# Reshaping a nanobody against Immunity protein 8

The surface covered by this nanobody was mostly a stretch of β-strands on Immunity protein 8 from Clostridiaceae. It offered aromatic and aliphatic side chains, bordered by acidic ones. No experiment stands behind the structures or binding outcomes here; all are predictions.

Target sequence: MCIRIVSLSIKPKEVLELLMRDVDGDLIHHEYHEIEDDIGFGYVVIEKFYTMPKHEKMIVVNTENLDHITNATIIVTPDYEEWVYHFDLESYDVCMDEIMEILDEYILEEREE

Starting nanobody: QVQLVESGGGLVQAGGSLRLSCAASGSVSGILHWGWYRQAPGKQRELVAAILGSGRTGYADSVKGRFTISRDNAKNTVYLQMNSLKPGDTAVYYCNLDELVPRGAAAYWGQGTQVTVSS

Folding the sequences together gives this model.
Amino acid sequence: MCIRIVSLSIKPKEVLELLMRDVDGDLIHHEYHEIEDDIGFGYVVIEKFYTMPKHEKMIVVNTENLDHITNATIIVTPDYEEWVYHFDLESYDVCMDEIMEILDEYILEEREE
Amino acid sequence: QVQLVESGGGLVQAGGSLRLSCAASGSVSGILHWGWYRQAPGKQRELVAAILGSGRTGYADSVKGRFTISRDNAKNTVYLQMNSLKPGDTAVYYCNLDELVPRGAAAYWGQGTQVTVSS
């Protein structure tokens, strides 16, 4: 499992739309909850399939601007139904790097977990 | 399967306080957020407070400064402290939990607890 936390220059709804548009994978689920105008939180769940070795990864991005700053937490995890460890830890970094590249021009700051 | 059990509702005079609790039964492993919603007669259900997996909180303007959401992860419980209650806060309050599950997310809802604020 790999986790990164960033602040962004675009709003959560735009973050979710960008990821749904640009991530190479299957969109499994998405939600956005508005608590006030332009203030809210949401998440997207994307599944990616790999062939070398054959396995699946799940990408979860939670995003919010409840304190008026857009934050996103990006989680790359094994398929939830398979708790068996995957030996290729480098593939988490590759998957995470794809997400970070999509967001790159909007990233203001990255926080340590 | 997760079930949510709400408690703490009731009748209170304006200016009073109540504390709602919502406990999740069953196994919960990937909490995305907890939310408190309310629905007054003839109105749409509205989100009044949320606490995210990160611990970040958000409030509707109508309750900001009066309501506080908090959680106890060890007990799988979320709370809503409601202070300075007004007759306009009268509603059925619903607890909501979203959980990350295999190939998606699951939303759970409580049955609701009545809050009545008399003038």
């Amino acid at each position: 499992m790999c986790i990164r936390i960033v602040s962004l220059s675009i709003k959560p709804k735009e973050v979710l739309e960008l990821l749904m548009r640009d991530v190479d994978g299957d969109l499994i689920h998405h939600e956005y909850h508005e608590i006030e105008d332009d203030i809210g939180f949401g998440y997207v769940v994307i599944e990616k399939f790999y062939t070398m070795p054959k396995h699946e990864k799940m990408i979860v991005v939670n995003t919010e601007n409840l304190d008026h700053i857009t934050n996103a937490t990006i989680i790359v995890t094994p398929d939830y139904e398979e708790w068996v460890y995957h030996f290729d830890l480098e593939s988490y970094d590759v998957c995470m790097d794809e997400i970070m590249e999509i967001l790159d021009e909007y990233i203001l700051e990255e926080r340590e977990e | 399967q997760v079930q949510l059990v709400e408690s703490g509702g009731g009748l209170v005079q304006a200016g009073g306080s109540l504390r709602l609790s919502c406990a999740a039964s069953g196994s919960v492993s990937g909490i995305l957020h907890w939310g408190w919603y309310r629905q007054a007669p003839g109105k749409q259900r509205e989100l009044v407070a949320a606490i995210l997996g990160s611990g970040r909180t958000g409030y509707a303007d109508s309750v900001k400064g009066r309501f506080t959401i908090s959680r106890d992860n060890a007990k799988n419980t979320v709370y809503l402290q409601m202070n300075s209650l007004k007759p306009g806060d009268t509603a059925v309050y619903y607890c909501n939990l979203d959980e990350l599950v295999p190939r998606g997310a699951a939303a759970y809802w409580g049955q609701g607890t009545q809050v009545t604020v008399s003038s």

Numbering runs sequentially along each chain, without an antibody scheme. Initially, the binder's CDR1 lay against target F41 and Y43, CDR2 reached E64, L66 and D67, and CDR3 extended over M58 and V60. Each mutant was built from the best design so far and compared with it.

## L to K at position 52, R to D at position 56

With L to K at position 52 and R to D at position 56, binding was likely to be far poorer. In CDR2, L52 had rested on target F41, E64 and L66, while R56 formed salt bridges with E64 and D67. The mutant had no reliable pose. A charge on a greasy patch and an acid facing acids could each be responsible. Both were dropped.

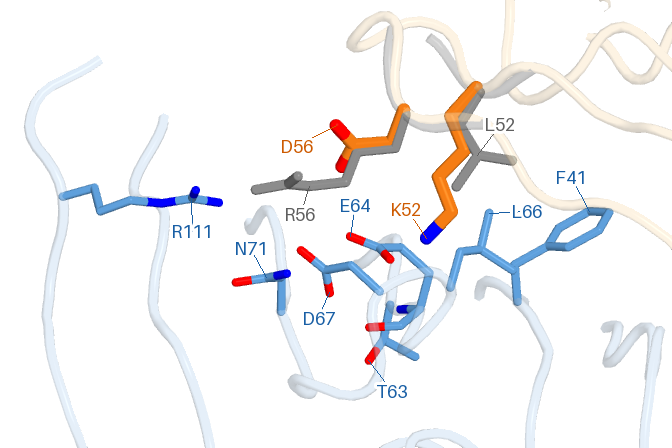
Changes at 52 and 56, overlaid on the earlier pose near F41, E64, L66 and D67, with old side chains gray, new ones orange and target residues blue. Dashes in these pictures mark polar contacts in a single prediction; some don't hold up in repeat predictions, and the text doesn't count them.

## L to V at position 52, V to I at position 101

Through L to V at position 52 and V to I at position 101, predicted affinity rose. V52 kept leucine's contacts with target F41, E64 and L66, and CDR3 residue 101 only grazed M58 either way. Binder R56 lost its salt bridge to D67 but met N71, while binder A105 moved from H29 to Y43. The smaller valine may have let the loops settle, though this pair could not separate the effects. Both were carried forward.

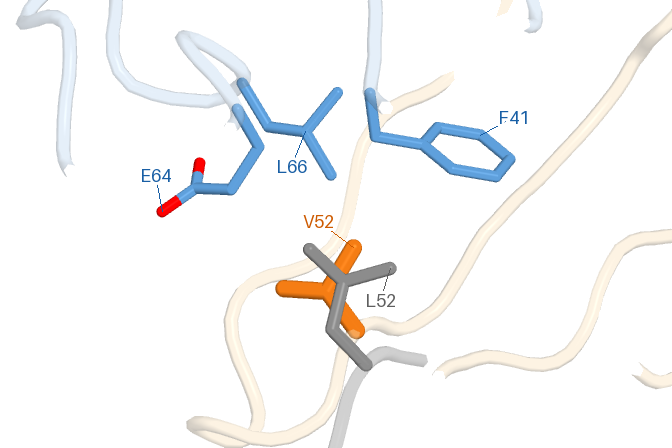
L to V at position 52, beside target F41, E64 and L66.

## H to N at position 33

Under H to N at position 33, modelled binding was better. This CDR1 histidine had leaned on target F41 and Y43. Asparagine kept F41, let go of Y43 and hydrogen-bonded to target N62, while framework Y37 gained contact with the target's own H33. A compact amide seemed to suit this polar spot beside the aromatic rings, and it was kept.

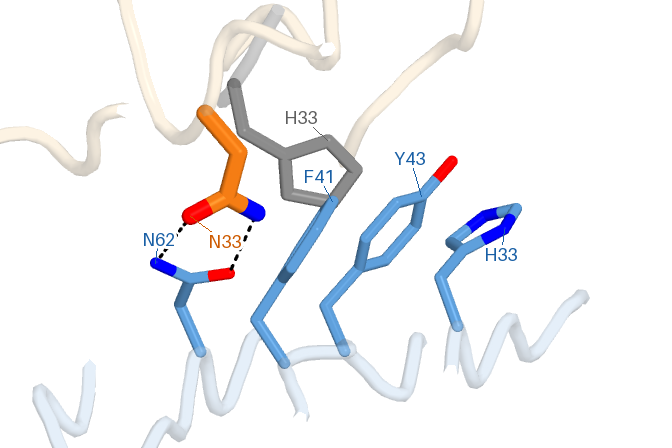
H to N at binder position 33, among target H33, F41, Y43 and N62.

## G to L at position 104

The predicted interaction suffered with G to L at position 104. In CDR3, glycine had brushed target V45 and V60, and leucine did little more against I28, V45 and M58. Binder R56 even recovered its salt bridge to D67, so the contacts did not explain the loss. Glycine stayed.

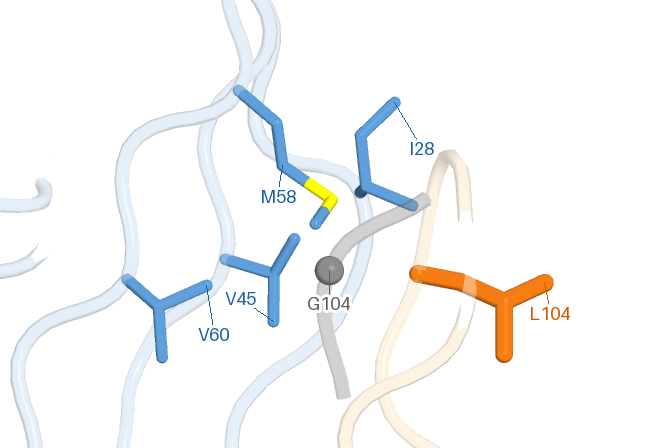
G to L at position 104, near target I28, V45, M58 and V60.

## V to Y at position 52, R to Q at position 56

On this prediction, V to Y at position 52 with R to Q at position 56 made binding far weaker. V52 had touched target E64 and L66, and R56 had paired with E64. No trustworthy pose emerged for the mutant. Tyrosine may have been too bulky, and neutral glutamine cannot form a salt bridge. Neither was retained.

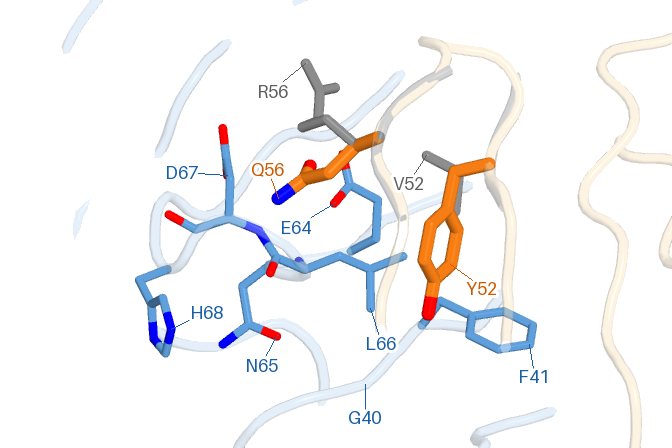
Changes at 52 and 56, overlaid on the earlier pose near target F41, E64, L66 and D67.

## S to E at position 54

With S to E at position 54, binding was likely to be better. The CDR2 serine had no lasting partner, whereas glutamate formed a salt bridge with target R111. Binder R56 also gained contact with L66 and regained its pairing with D67. Reaching a positive charge on this largely acidic target probably helped anchor the loop. E54 joined the best design so far.

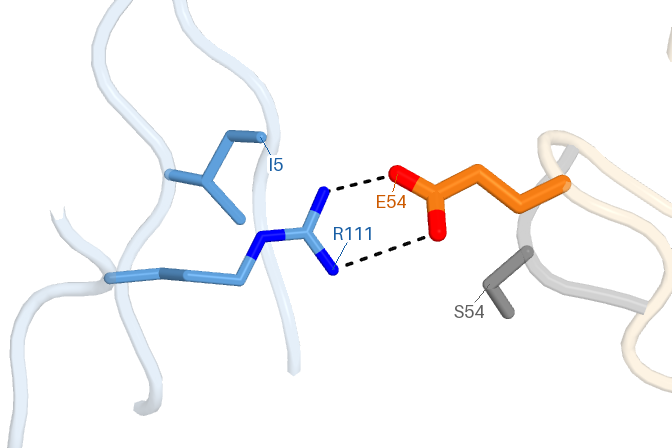
S to E at position 54, with target I5 and R111.

## R to Y at position 56

Through R to Y at position 56, computed affinity fell sharply. Arginine had lain against target E64, L66 and D67, forming salt bridges with both acids. Tyrosine touched only E64. This single change suggested that the acidic patch needed a long, positive side chain, so arginine remained.

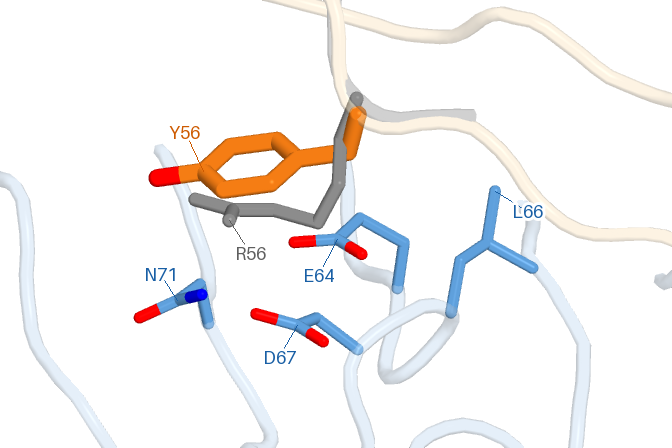
R to Y at position 56, facing target E64, L66 and D67.

## E to I at position 99

Under E to I at position 99, predicted binding was essentially unaffected. Neither side chain made steady contact with the target from this CDR3 position, which probably explains why trading charge for grease mattered little. The change was not adopted.

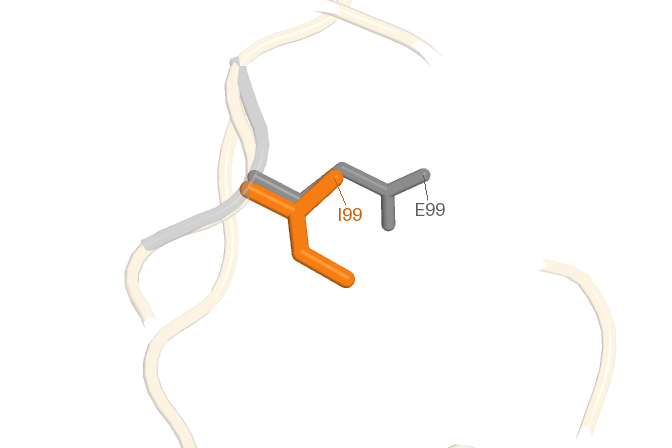
E to I at position 99, with no target residue close enough to draw.

## D to Q at position 98

The modelled interaction suffered with D to Q at position 98. The CDR3 aspartate had hydrogen-bonded to target H33 and nestled against H33 and Y43. Glutamine kept that bond and the Y43 contact and added a bond to E31, but sat less closely against H33. Its extra length may have fitted poorly despite the new bond. D98 stayed.

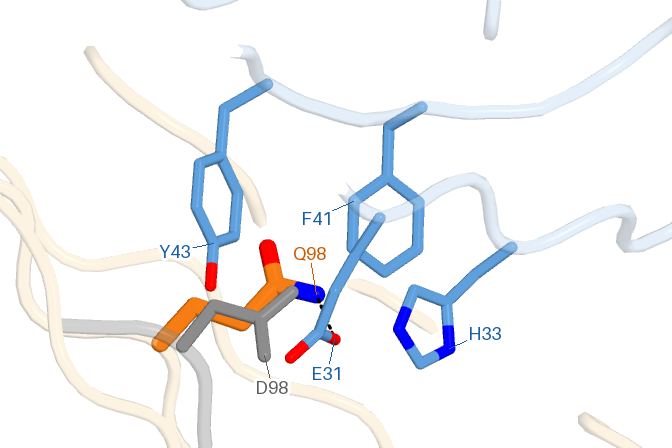
D to Q at position 98, among target E31, H33, F41 and Y43.

## V to L at position 52

On this prediction, V to L at position 52 made binding weaker. Both residues touched target F41, E64 and L66, so the difference presumably lay in shape. Restoring leucine alone supported the idea that valine had contributed to the earlier paired gain, and V52 was retained.

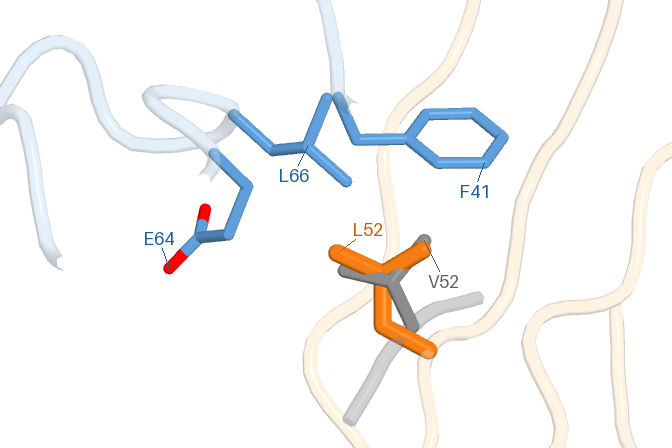
V to L at position 52, against target F41, E64 and L66.

## Y to I at position 59, D to P at position 98

With Y to I at position 59 and D to P at position 98, binding was likely to be much poorer. CDR2 residue 59 only skimmed target I35 and E36 in either form. Proline kept Y43 but lost the hydrogen bond to target H33. Binder L100 also left N62, and P102 left T77. Proline may have distorted CDR3, although the change at 59 could share the blame. Both were discarded.

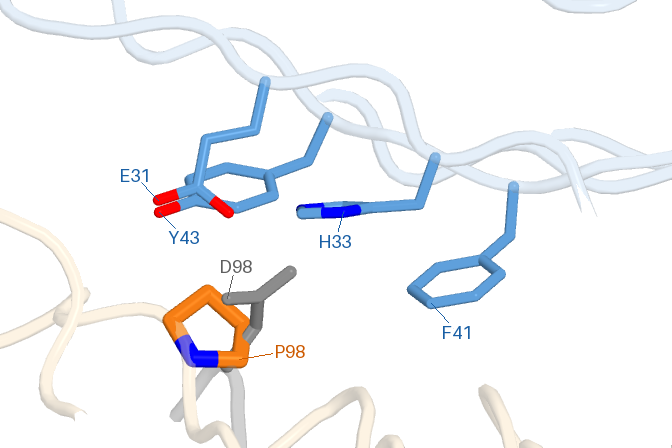
D to P at position 98, near target E31, H33, F41 and Y43.

## D to N at position 98, G to D at position 104

Through D to N at position 98 and G to D at position 104, predicted affinity held steady. N98 stayed on target Y43 and hydrogen-bonded to E31 instead of H33, while D104 found no stable partner. Binder L32 regained Y43 as L100 lost Y43 and N62. Asparagine's aspartate-like size may have been acceptable, or the changes may have offset each other. Neither was kept.

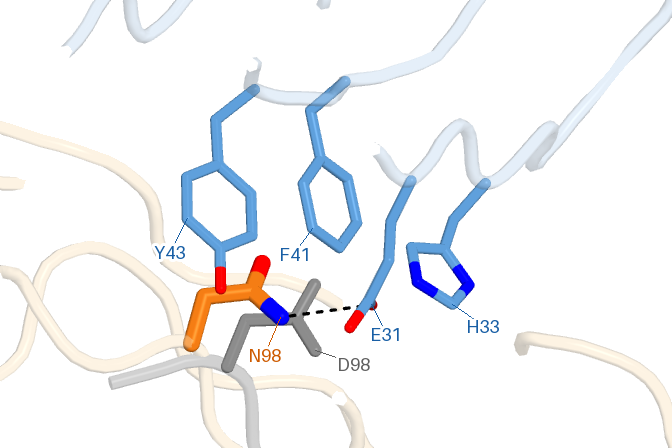
D to N at position 98, beside target E31, H33, F41 and Y43.

## N to S at position 96

Under N to S at position 96, computed binding was about the same. This asparagine at the base of CDR3 had only grazed target H33, and serine made no steady contact, so there was apparently little to lose. N96 remained.

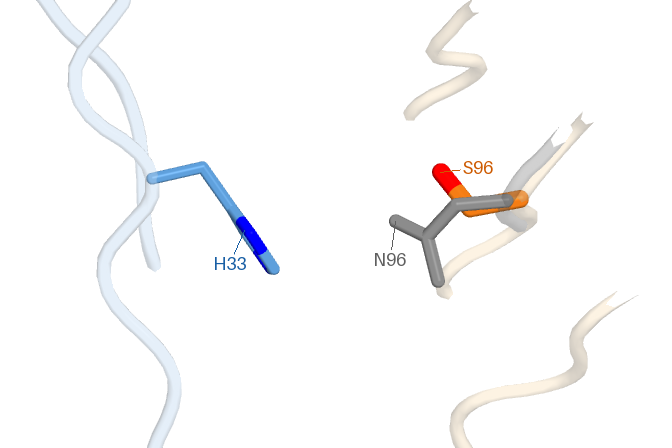
N to S at position 96, near target H33.

## A to F at position 105

The predicted interaction was largely unaffected by A to F at position 105. The CDR3 alanine had touched target Y43, and phenylalanine spread onto I28, H29 and V45 as well. The contacts left it unclear why the broader coverage brought no gain. Alanine stayed.

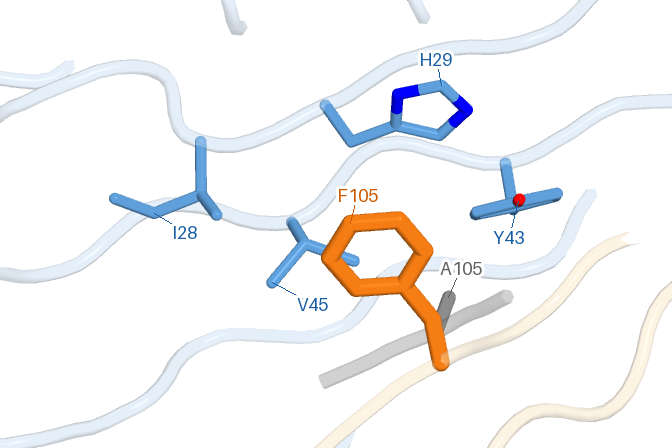
A to F at position 105, with target I28, H29, Y43 and V45.

## L to M at position 100

On this prediction, L to M at position 100 made little difference to binding. Both side chains reached from CDR3 to target Y43, V60 and N62, suggesting that either could fill this mostly hydrophobic spot. Leucine was retained.

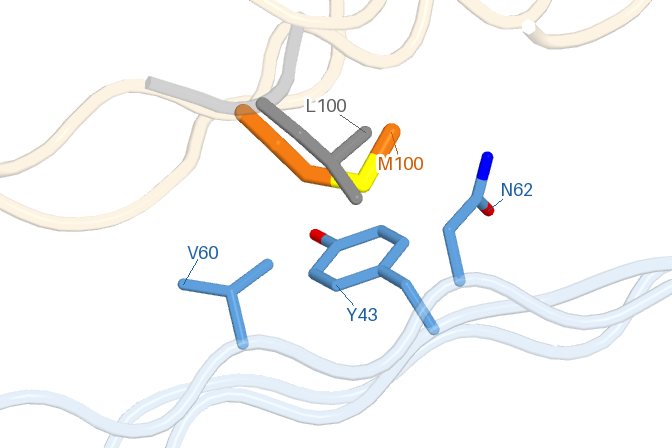
L to M at position 100, against target Y43, V60 and N62.

## G to R at position 104

With G to R at position 104, binding was likely to be comparable. Where glycine had brushed target V45, arginine formed a salt bridge with E81. However, binder P102 lost its backbone hydrogen bond to T77, and D98 drew close to the like-charged E31. These shifts may have cancelled the benefit, and the change was not adopted.

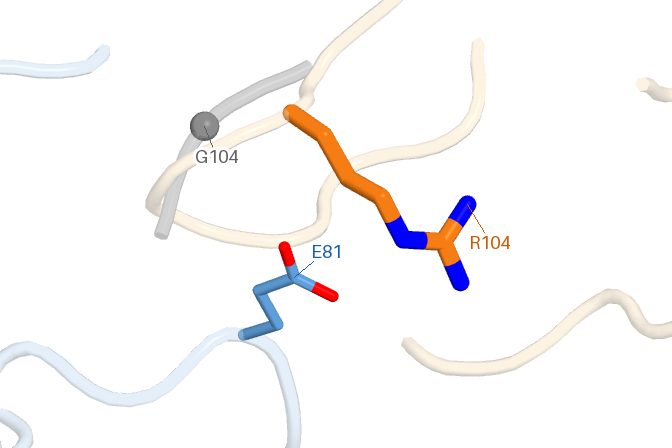
G to R at position 104, by target E81, with the old binder overlaid on the new pose.

## The best design overall

The best design combined H to N at position 33, L to V at position 52, S to E at position 54 and V to I at position 101. It was predicted to bind far better than the starting nanobody, with a confidently modelled interface.

Final sequence: QVQLVESGGGLVQAGGSLRLSCAASGSVSGILNWGWYRQAPGKQRELVAAIVGEGRTGYADSVKGRFTISRDNAKNTVYLQMNSLKPGDTAVYYCNLDELIPRGAAAYWGQGTQVTVSS

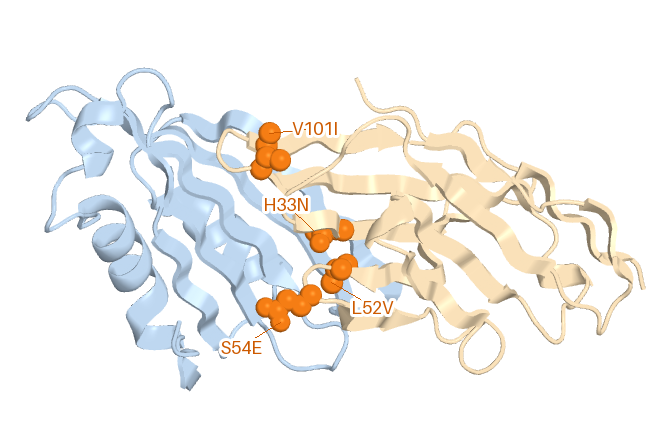
The final complex, with the target pale blue, the binder pale orange and changed side chains as orange spheres.

## What this target wants from a binder

The predictions favored a CDR2 matched to the target's charges: R56 against E64 and D67, and E54 against R111. Beside them, a small hydrophobic V52 suited target F41 and L66, and a compact polar N33 in CDR1 reached target N62.

In CDR3, they favored a short polar residue at 98, with aspartate bonding to target H33, and leucine or methionine at 100 over Y43 and V60. Binder P102 and R103 met T77 and D79, while framework Y37 and L47 covered target H33, I35 and F41, though none of these binder positions was varied.

The predictions argued against replacing R56, enlarging V52, or placing glutamine at 98 or leucine at 104. Proline at 98 was suspect, but was tried only in a pair. Changes at 96, 99 and 105 offered nothing, and extra contacts alone did not reliably improve predicted binding.